The binder covers a largely helical patch of DNA polymerase III subunit psi from Vibrio, where two stretches of the target chain present a tryptophan and several aliphatic side chains among arginines, lysines and polar residues. The binder is a helical minibinder of 66 residues.

Target sequence: MSFRQQDYLQEMGIQRWILHRPQLVHGVSSQTVDLEDSCQLLIVSPVLPEGKFATLFEKVLKSFSVAADESMYIHPENLHRLGKHALKWVWFAGCQPVEGIAPRQLVSPLLSLIEGNPLHRRELWRQICAYQESDV

Starting binder sequence: NMSPKERRREKRRLKRLMRKVLTQIEEKFGNLGARKLRKILEAFMEIFDVEDLRELLGEIRDYLNQ

Co-folded model of the target and the binder:
Amino acid sequence: MSFRQQDYLQEMGIQRWILHRPQLVHGVSSQTVDLEDSCQLLIVSPVLPEGKFATLFEKVLKSFSVAADESMYIHPENLHRLGKHALKWVWFAGCQPVEGIAPRQLVSPLLSLIEGNPLHRRELWRQICAYQESDV
Amino acid sequence: NMSPKERRREKRRLKRLMRKVLTQIEEKFGNLGARKLRKILEAFMEIFDVEDLRELLGEIRDYLNQ
Repeated sequence: MSFRQQDYLQEMGIQRWILHRPQLVHGVSSQTVDLEDSCQLLIVSPVLPEGKFATLFEKVLKSFSVAADESMYIHPENLHRLGKHALKWVWFAGCQPVEGIAPRQLVSPLLSLIEGNPLHRRELWRQICAYQESDV
Repeated sequence: NMSPKERRREKRRLKRLMRKVLTQIEEKFGNLGARKLRKILEAFMEIFDVEDLRELLGEIRDYLNQ
């Protein structure tokens, strides 16, 4: 029996994003979407993190103590629909940053480019380190 | 080209060396920032590959020797 589909559903917290907020992933609705107060991080990217890139995303979140289930995805085209939230972090991966969404922001290329390029990985690491130094 | 087994072994070696260097940083600077740096790097050692670790070690050792 192949466990591939079952393993994907069990191991990938990102499927929760699709099941709970499909309009942020696929839709073109004009309605605003409120995030739960437990959602600490929003990743904004033209590409939904999947597979090994979802794994990379979750490992990066661990470096600043954010769990995968405290995160949400939004396509940049849908960012204007963001309503009430309590975000601590916003991560712009492969798109232009927008000021004023959360007190801390990360800016990087697409997750696929981070996975493939050590310079991008080190730059992301440096951004995270800078915020941790300011938390004295 | 390293085999998968050789890459895992080399990564473990580089991680041990990185931890040694982090201890030197903590001794040299002796502050909360050095401890936070260790925590972040421990998490990123699961993300970094062999090449990342080699390059980062070089940069850190150069910094420590200035």

Every structure and outcome here is a computed prediction, and none has been tested by experiment. Each step makes one or more edits to the template, meaning the best design so far, which at first is the starting binder.

Step 1 makes A43Y and E59D. Binder Ala43, in helix 2, rests against target Ser63, while binder Glu59, in helix 3, grazes target Arg122. Does binding survive these edits intact?

Prediction: No, it weakens. The variant cannot be placed reliably on the target. Tyrosine may be too bulky for the alanine's space, but the effects of the two edits cannot be separated.

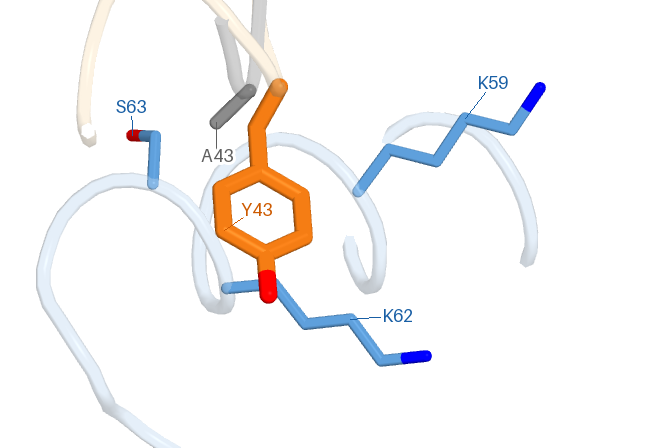
A43Y is shown with the old side chain in gray, the new one in orange, and target Lys59, Lys62 and Ser63 in blue. Dashes in these pictures mark polar contacts in a single prediction; a bond that most other predictions lack is treated as absent in the text.

Step 2 makes D52N in helix 3, where binder Asp52 forms a salt bridge with target Arg121. Is binding preserved in this variant?

Prediction: No, it is reduced, and the binder's position becomes uncertain. Asparagine has nearly the shape of aspartate without its charge, which suggests that the attraction to the arginine matters.

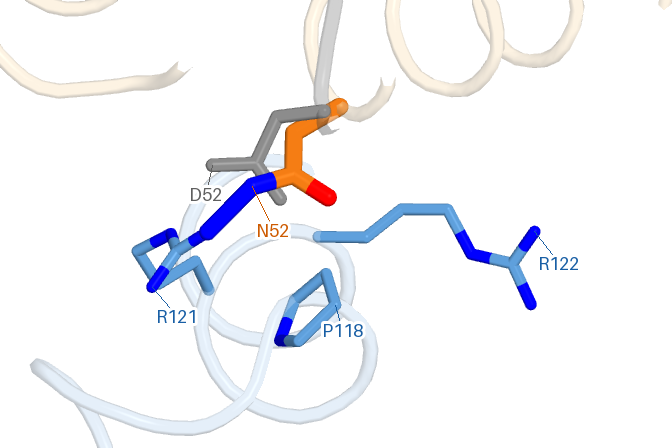
D52N is shown with target Pro118, Arg121 and Arg122.

Step 3 makes L41V in helix 2, where binder Leu41 lies against target Trp125. Would swapping the template for this variant improve our hit?

Prediction: No, it is a lateral change, and the template stays. Valine still meets the tryptophan, so a smaller hydrophobic side chain seems sufficient here.

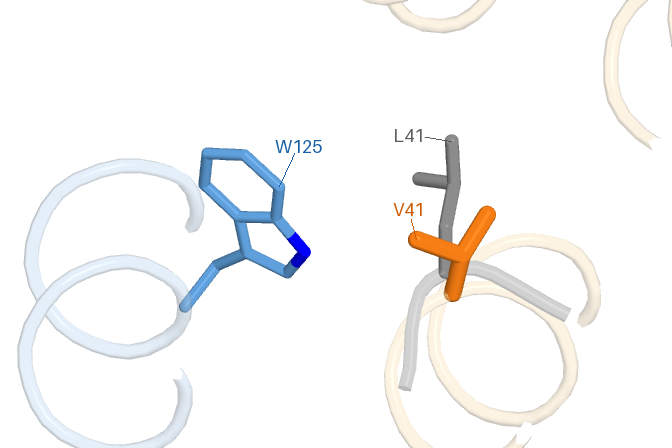
L41V is shown with target Trp125.

Step 4 makes F44N. Binder Phe44, in helix 2, nestles among target Val60, Ser63, Trp125 and Ile128. How does the variant bind compared with the template?

Prediction: It binds more weakly, and no dependable bound arrangement emerges. The phenyl ring spans both stretches of the target site, and a small polar amide probably cannot fill that mostly nonpolar space.

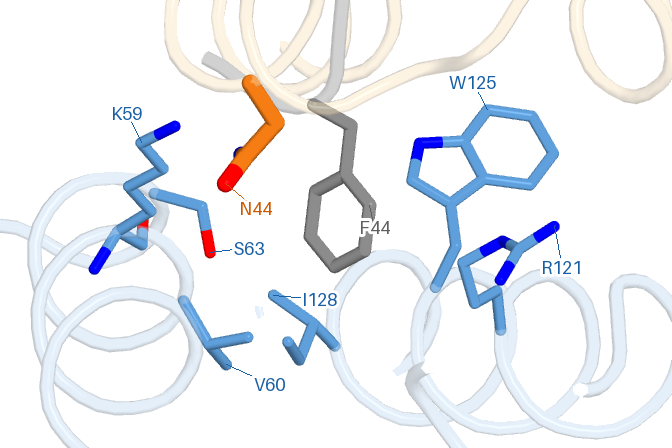
F44N is laid onto the template's pose, with target Lys59, Val60, Ser63, Arg121, Trp125 and Ile128.

Step 5 makes L56S in helix 3, where binder Leu56 leans on target Trp125. Does binding survive L56S intact?

Prediction: No, it weakens, leaving the new contacts uncertain. Serine is short and polar, so it likely gives the tryptophan's broad ring less hydrophobic cover.

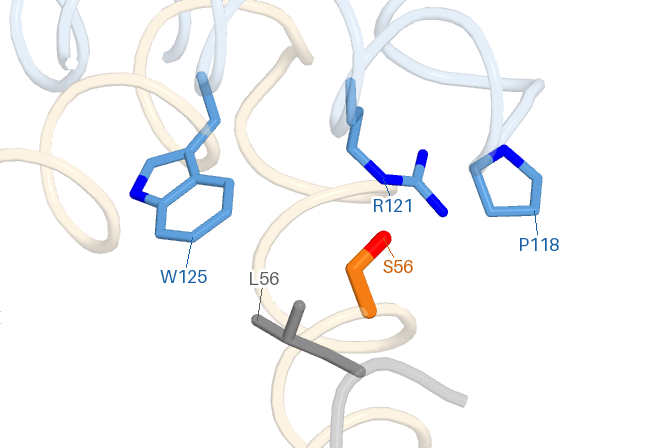
L56S is laid onto the template's pose, with target Pro118, Arg121 and Trp125.

Step 6 makes E46K in helix 2, where binder Glu46 only brushes target Lys59. Is binding preserved in this variant?

Prediction: No, it is reduced, and the variant has no clear seat on the target. Although the original contact is slight, reversing the charge beside a lysine may turn attraction into repulsion that this template cannot absorb.

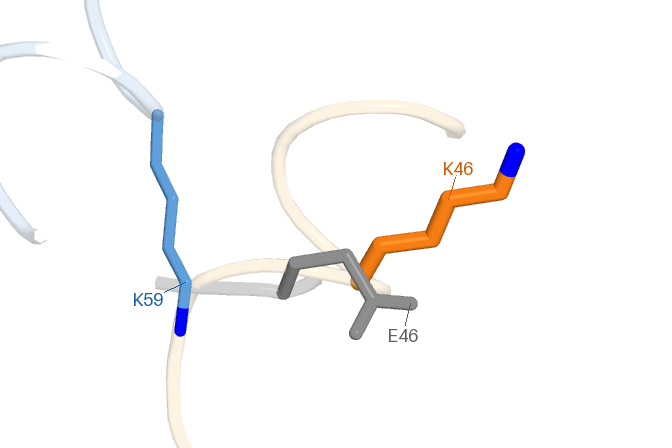
E46K is shown with target Lys59.

Step 7 makes F48S. Binder Phe48, in the loop between helices 2 and 3, presses against target Arg121 and Trp125. Would adopting this variant improve our hit?

Prediction: No, it is a setback, and the complex is poorly defined. An aromatic ring can cover parts of both an arginine and a tryptophan, whereas serine presumably offers too little surface.

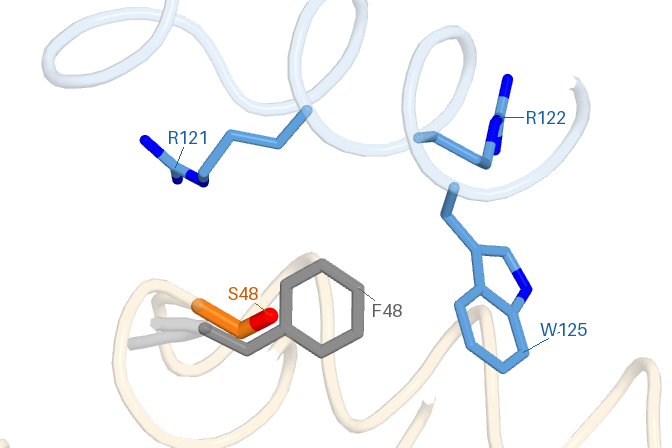
F48S is shown with target Arg121, Arg122 and Trp125.

Step 8 makes D49L in the same loop, where binder Asp49 forms a salt bridge with target Arg121. How does the variant bind compared with the template?

Prediction: It binds more weakly, with no trustworthy placement. Leucine cannot pair with the arginine's charge, and it may also suit the loop less well than a polar residue does.

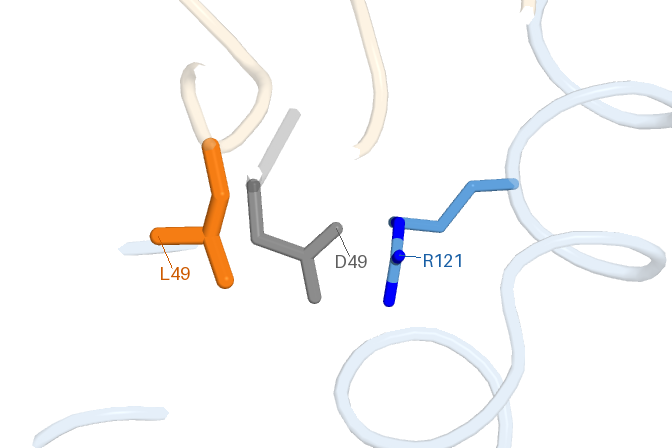
D49L is shown with target Arg121.

Step 9 makes F44V, replacing the binder ring that contacts target Val60, Ser63, Trp125 and Ile128. Does binding survive F44V intact?

Prediction: No, it weakens, and where the variant sits is unclear. Valine is nonpolar yet loses ground as asparagine does, suggesting that this position needs size or aromatic shape as well as hydrophobicity.

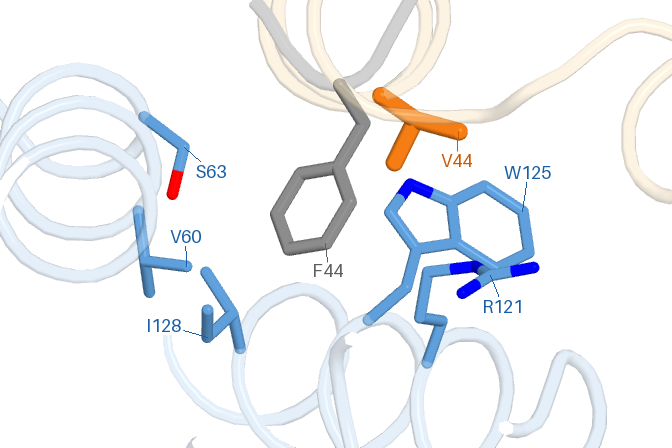
F44V is laid onto the template's pose, with target Val60, Ser63, Arg121, Trp125 and Ile128.

Step 10 makes D52S, replacing the binder aspartate in helix 3 that pairs with target Arg121. Is binding preserved in this variant?

Prediction: No, it is reduced, and no reliable contacts can be assigned. Serine and asparagine can both form hydrogen bonds, but neither stands in for aspartate, strengthening the case for a negative charge here.

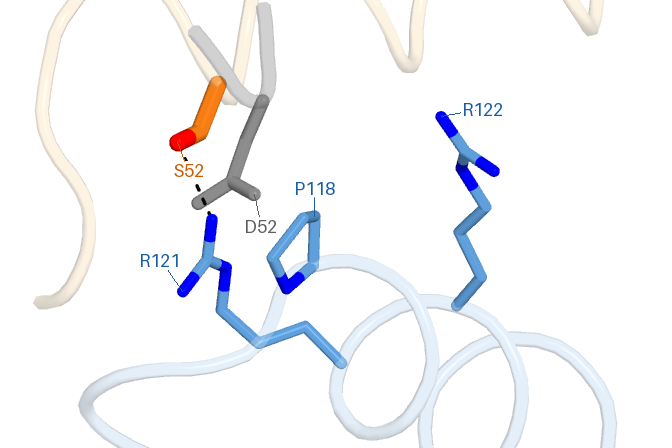
D52S is shown with target Pro118, Arg121 and Arg122.

Step 11 makes G33R in helix 2, where binder Gly33 has no lasting contact with the target. Would swapping the template for this variant improve our hit?

Prediction: Yes, it is an improvement, and G33R joins the template. Arg33 makes no steady contact either, but binder Glu59 gains a salt bridge with target Arg122. Local contacts do not explain the gain; replacing flexible glycine may steady the helix.

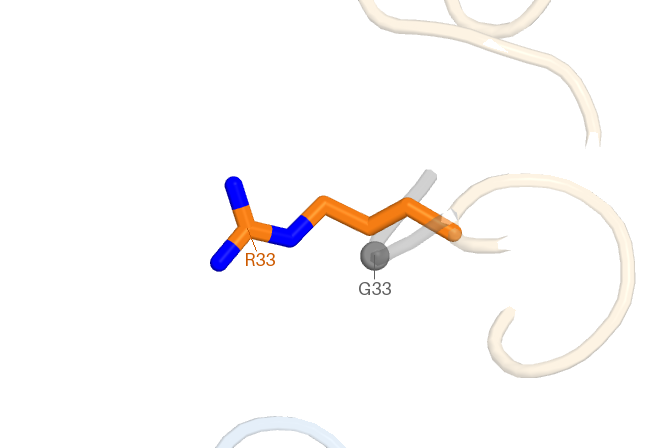
G33R is shown with no target residue near enough to draw.

Step 12 makes E46R. In the current template, binder Glu46 lies against target Lys59. How does the variant bind compared with the template?

Prediction: It binds far more weakly and cannot be positioned with confidence. As with E46K, a positive charge near the target's lysine is a plausible cause in this design.

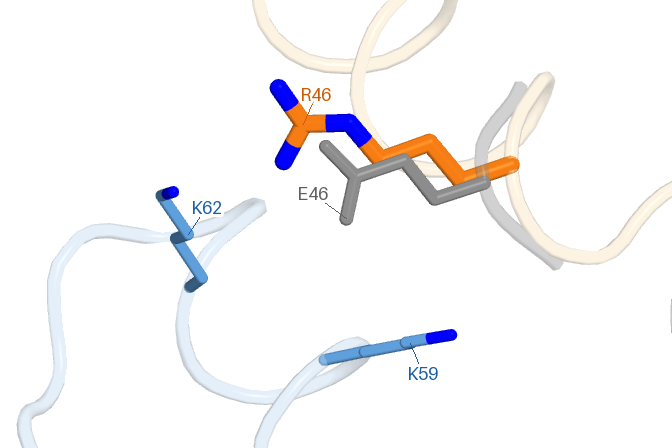
E46R is shown with target Lys59 and Lys62.

Step 13 makes K39Q and D49E. Binder Lys39, in helix 2, hydrogen bonds to target Ser65, and binder Asp49 forms its salt bridge with target Arg121. Does binding survive these edits intact?

Prediction: Yes, and it improves, so both carry forward. Gln39 keeps the bond to target Ser65 and adds one to the backbone of target Ser63, while Glu49 only skims the arginine. A neutral amide may suit this lysine-bearing edge of the target, but neither edit can be credited alone.

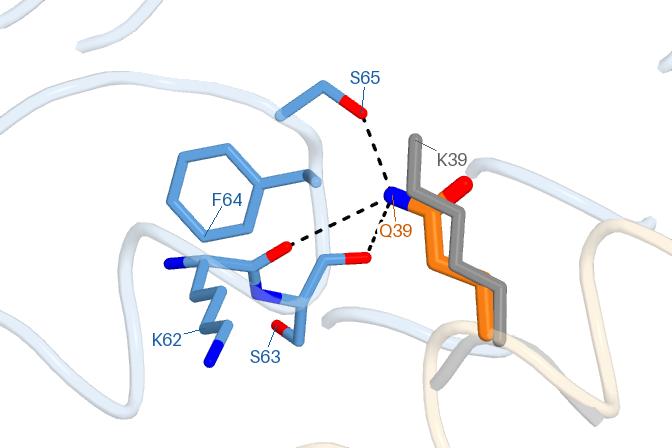
K39Q is shown with target Lys62, Ser63, Phe64 and Ser65.

Step 14 makes L41A. Binder Leu41 now has only a glancing contact with target Trp125. Is binding preserved in this variant?

Prediction: It is preserved and improved, and L41A enters the template. Ala41 sits against the tryptophan, while binder Gln39 settles onto target Ser63 and binder Glu55 onto target Arg122. Alanine may let the helices approach more closely. Valine's neutral result could reflect its intermediate size or the earlier template.

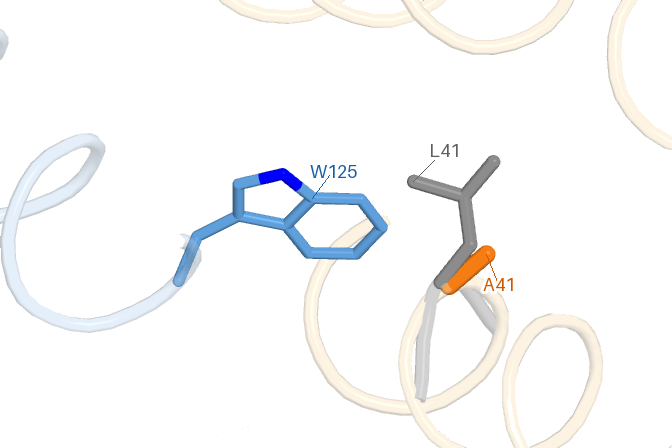
L41A is shown with target Trp125.

Step 15 makes E55D and E59W in helix 3. Binder Glu55 rests on target Arg122, and binder Glu59 lightly touches target Trp125. Would adopting this variant improve our hit?

Prediction: No, it is a setback. Asp55 keeps the arginine contact and adds a salt bridge, and Trp59 lies against the target's tryptophan. These seemingly favorable contacts do not explain the loss, and either edit could be responsible.

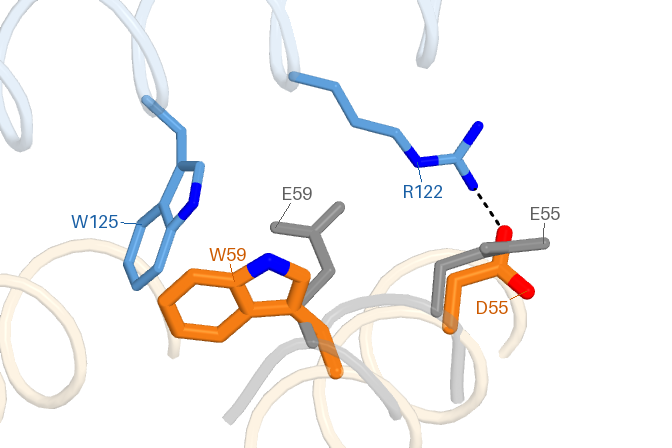
E55D and E59W are shown with target Arg122 and Trp125.

Step 16 makes F44D. Binder Phe44 now contacts target Leu124 as well as Val60, Ser63, Trp125 and Ile128. How does the variant bind compared with the template?

Prediction: It binds far more weakly, with no convincing bound position. Aspartate gives up the ring's bulk, as asparagine and valine do, and probably adds the cost of burying a charge among nonpolar groups.

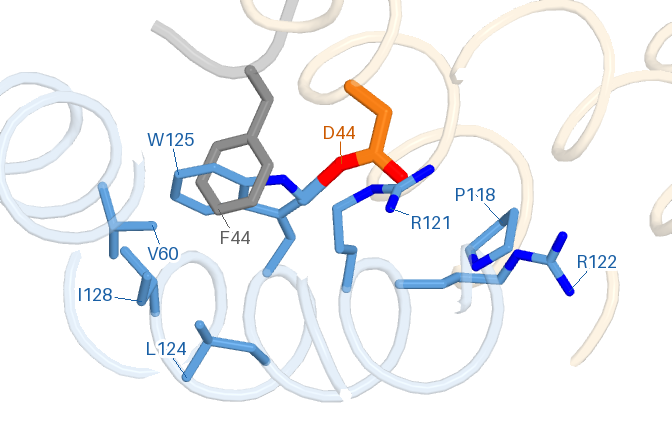
F44D is shown with target Val60, Pro118, Arg121, Arg122, Leu124, Trp125 and Ile128.

Step 17 makes E55N and L56V in helix 3. Binder Glu55 lies against target Arg122, and binder Leu56 against target Trp125. Does binding survive these edits intact?

Prediction: Yes, and it improves greatly, so both join the template. Asn55 keeps the arginine contact and adds a hydrogen bond to it, while Val56 stays against the tryptophan. The shorter pair may fit more snugly, with valine retaining the hydrophobic character that serine lacks, but their separate contributions are unknown.

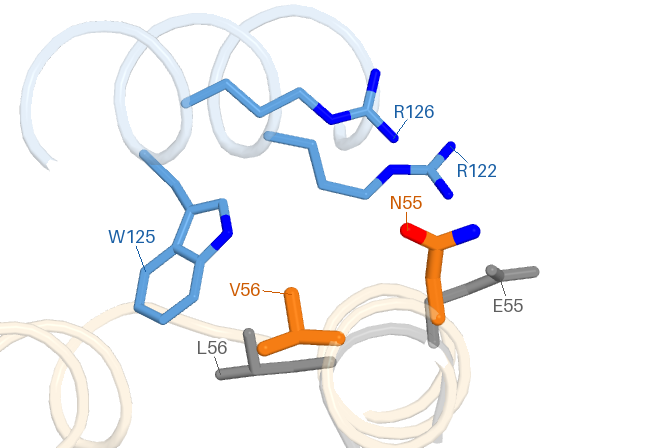
E55N and L56V are shown with target Arg122, Trp125 and Arg126.

Step 18 makes E46R on this updated template, where binder Glu46 rests against target Lys59 and shares a backbone hydrogen bond with it. Is binding preserved in this variant?

Prediction: Yes, it is essentially preserved, and the template keeps Glu46. Arg46 retains the backbone bond but brings its positive charge near target Lys62. Since the same edit is very costly in step 12, the intervening edits may give the interface enough support to tolerate repulsion.

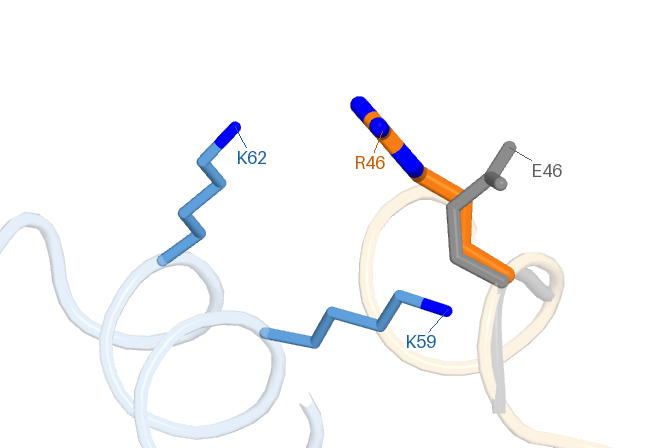
E46R is shown with target Lys59 and Lys62.

The best design overall comes from step 17 and carries G33R, K39Q, L41A, D49E, E55N and L56V. It is predicted to bind far better than the start, with a confidently modelled interface.

Final binder sequence: NMSPKERRREKRRLKRLMRKVLTQIEEKFGNLRARKLRQIAEAFMEIFEVEDLRNVLGEIRDYLNQ

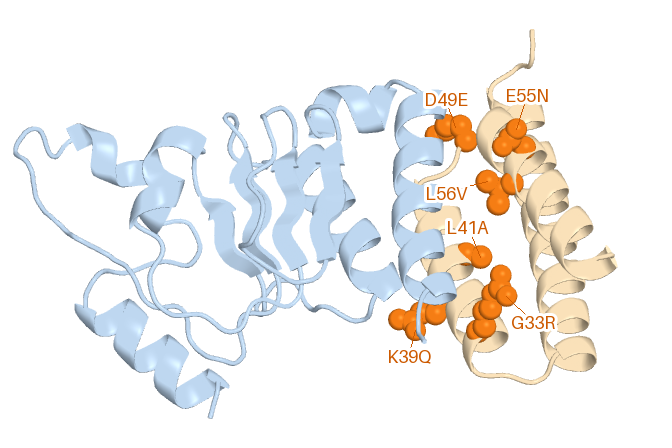
The whole final complex shows the target in pale blue, the binder in pale orange, and side chains that differ from the start as orange spheres.

The predictions favor a binder that surrounds target Trp125 with hydrophobic side chains of suitable size. Binder Phe44 and Phe48 supply large rings, position 41 does best with alanine, and position 56 accepts leucine or valine. Binder Leu37, Ile40 and Ile47 extend this nonpolar face, although no step tests them.

Around that center, the predictions favor aspartate at binder position 52 to pair with target Arg121, and an acidic residue over leucine at binder position 49. Amides at binder positions 39 and 55 hydrogen bond to target Ser65 and Arg122, respectively, though each arrives with another edit. Arginine is preferred to glycine at binder position 33, and in the final model it forms a salt bridge with target Glu133, as binder Glu59 does with target Arg126.

For the binder, the predictions argue against shrinking either phenylalanine, putting a charge at 44, placing serine at 56 or neutralizing Asp52. Bulk at 43 is suspect, though tested only in a pair of edits. A positive charge at 46 is best avoided, since it is harmful in earlier templates and merely tolerated in the best one.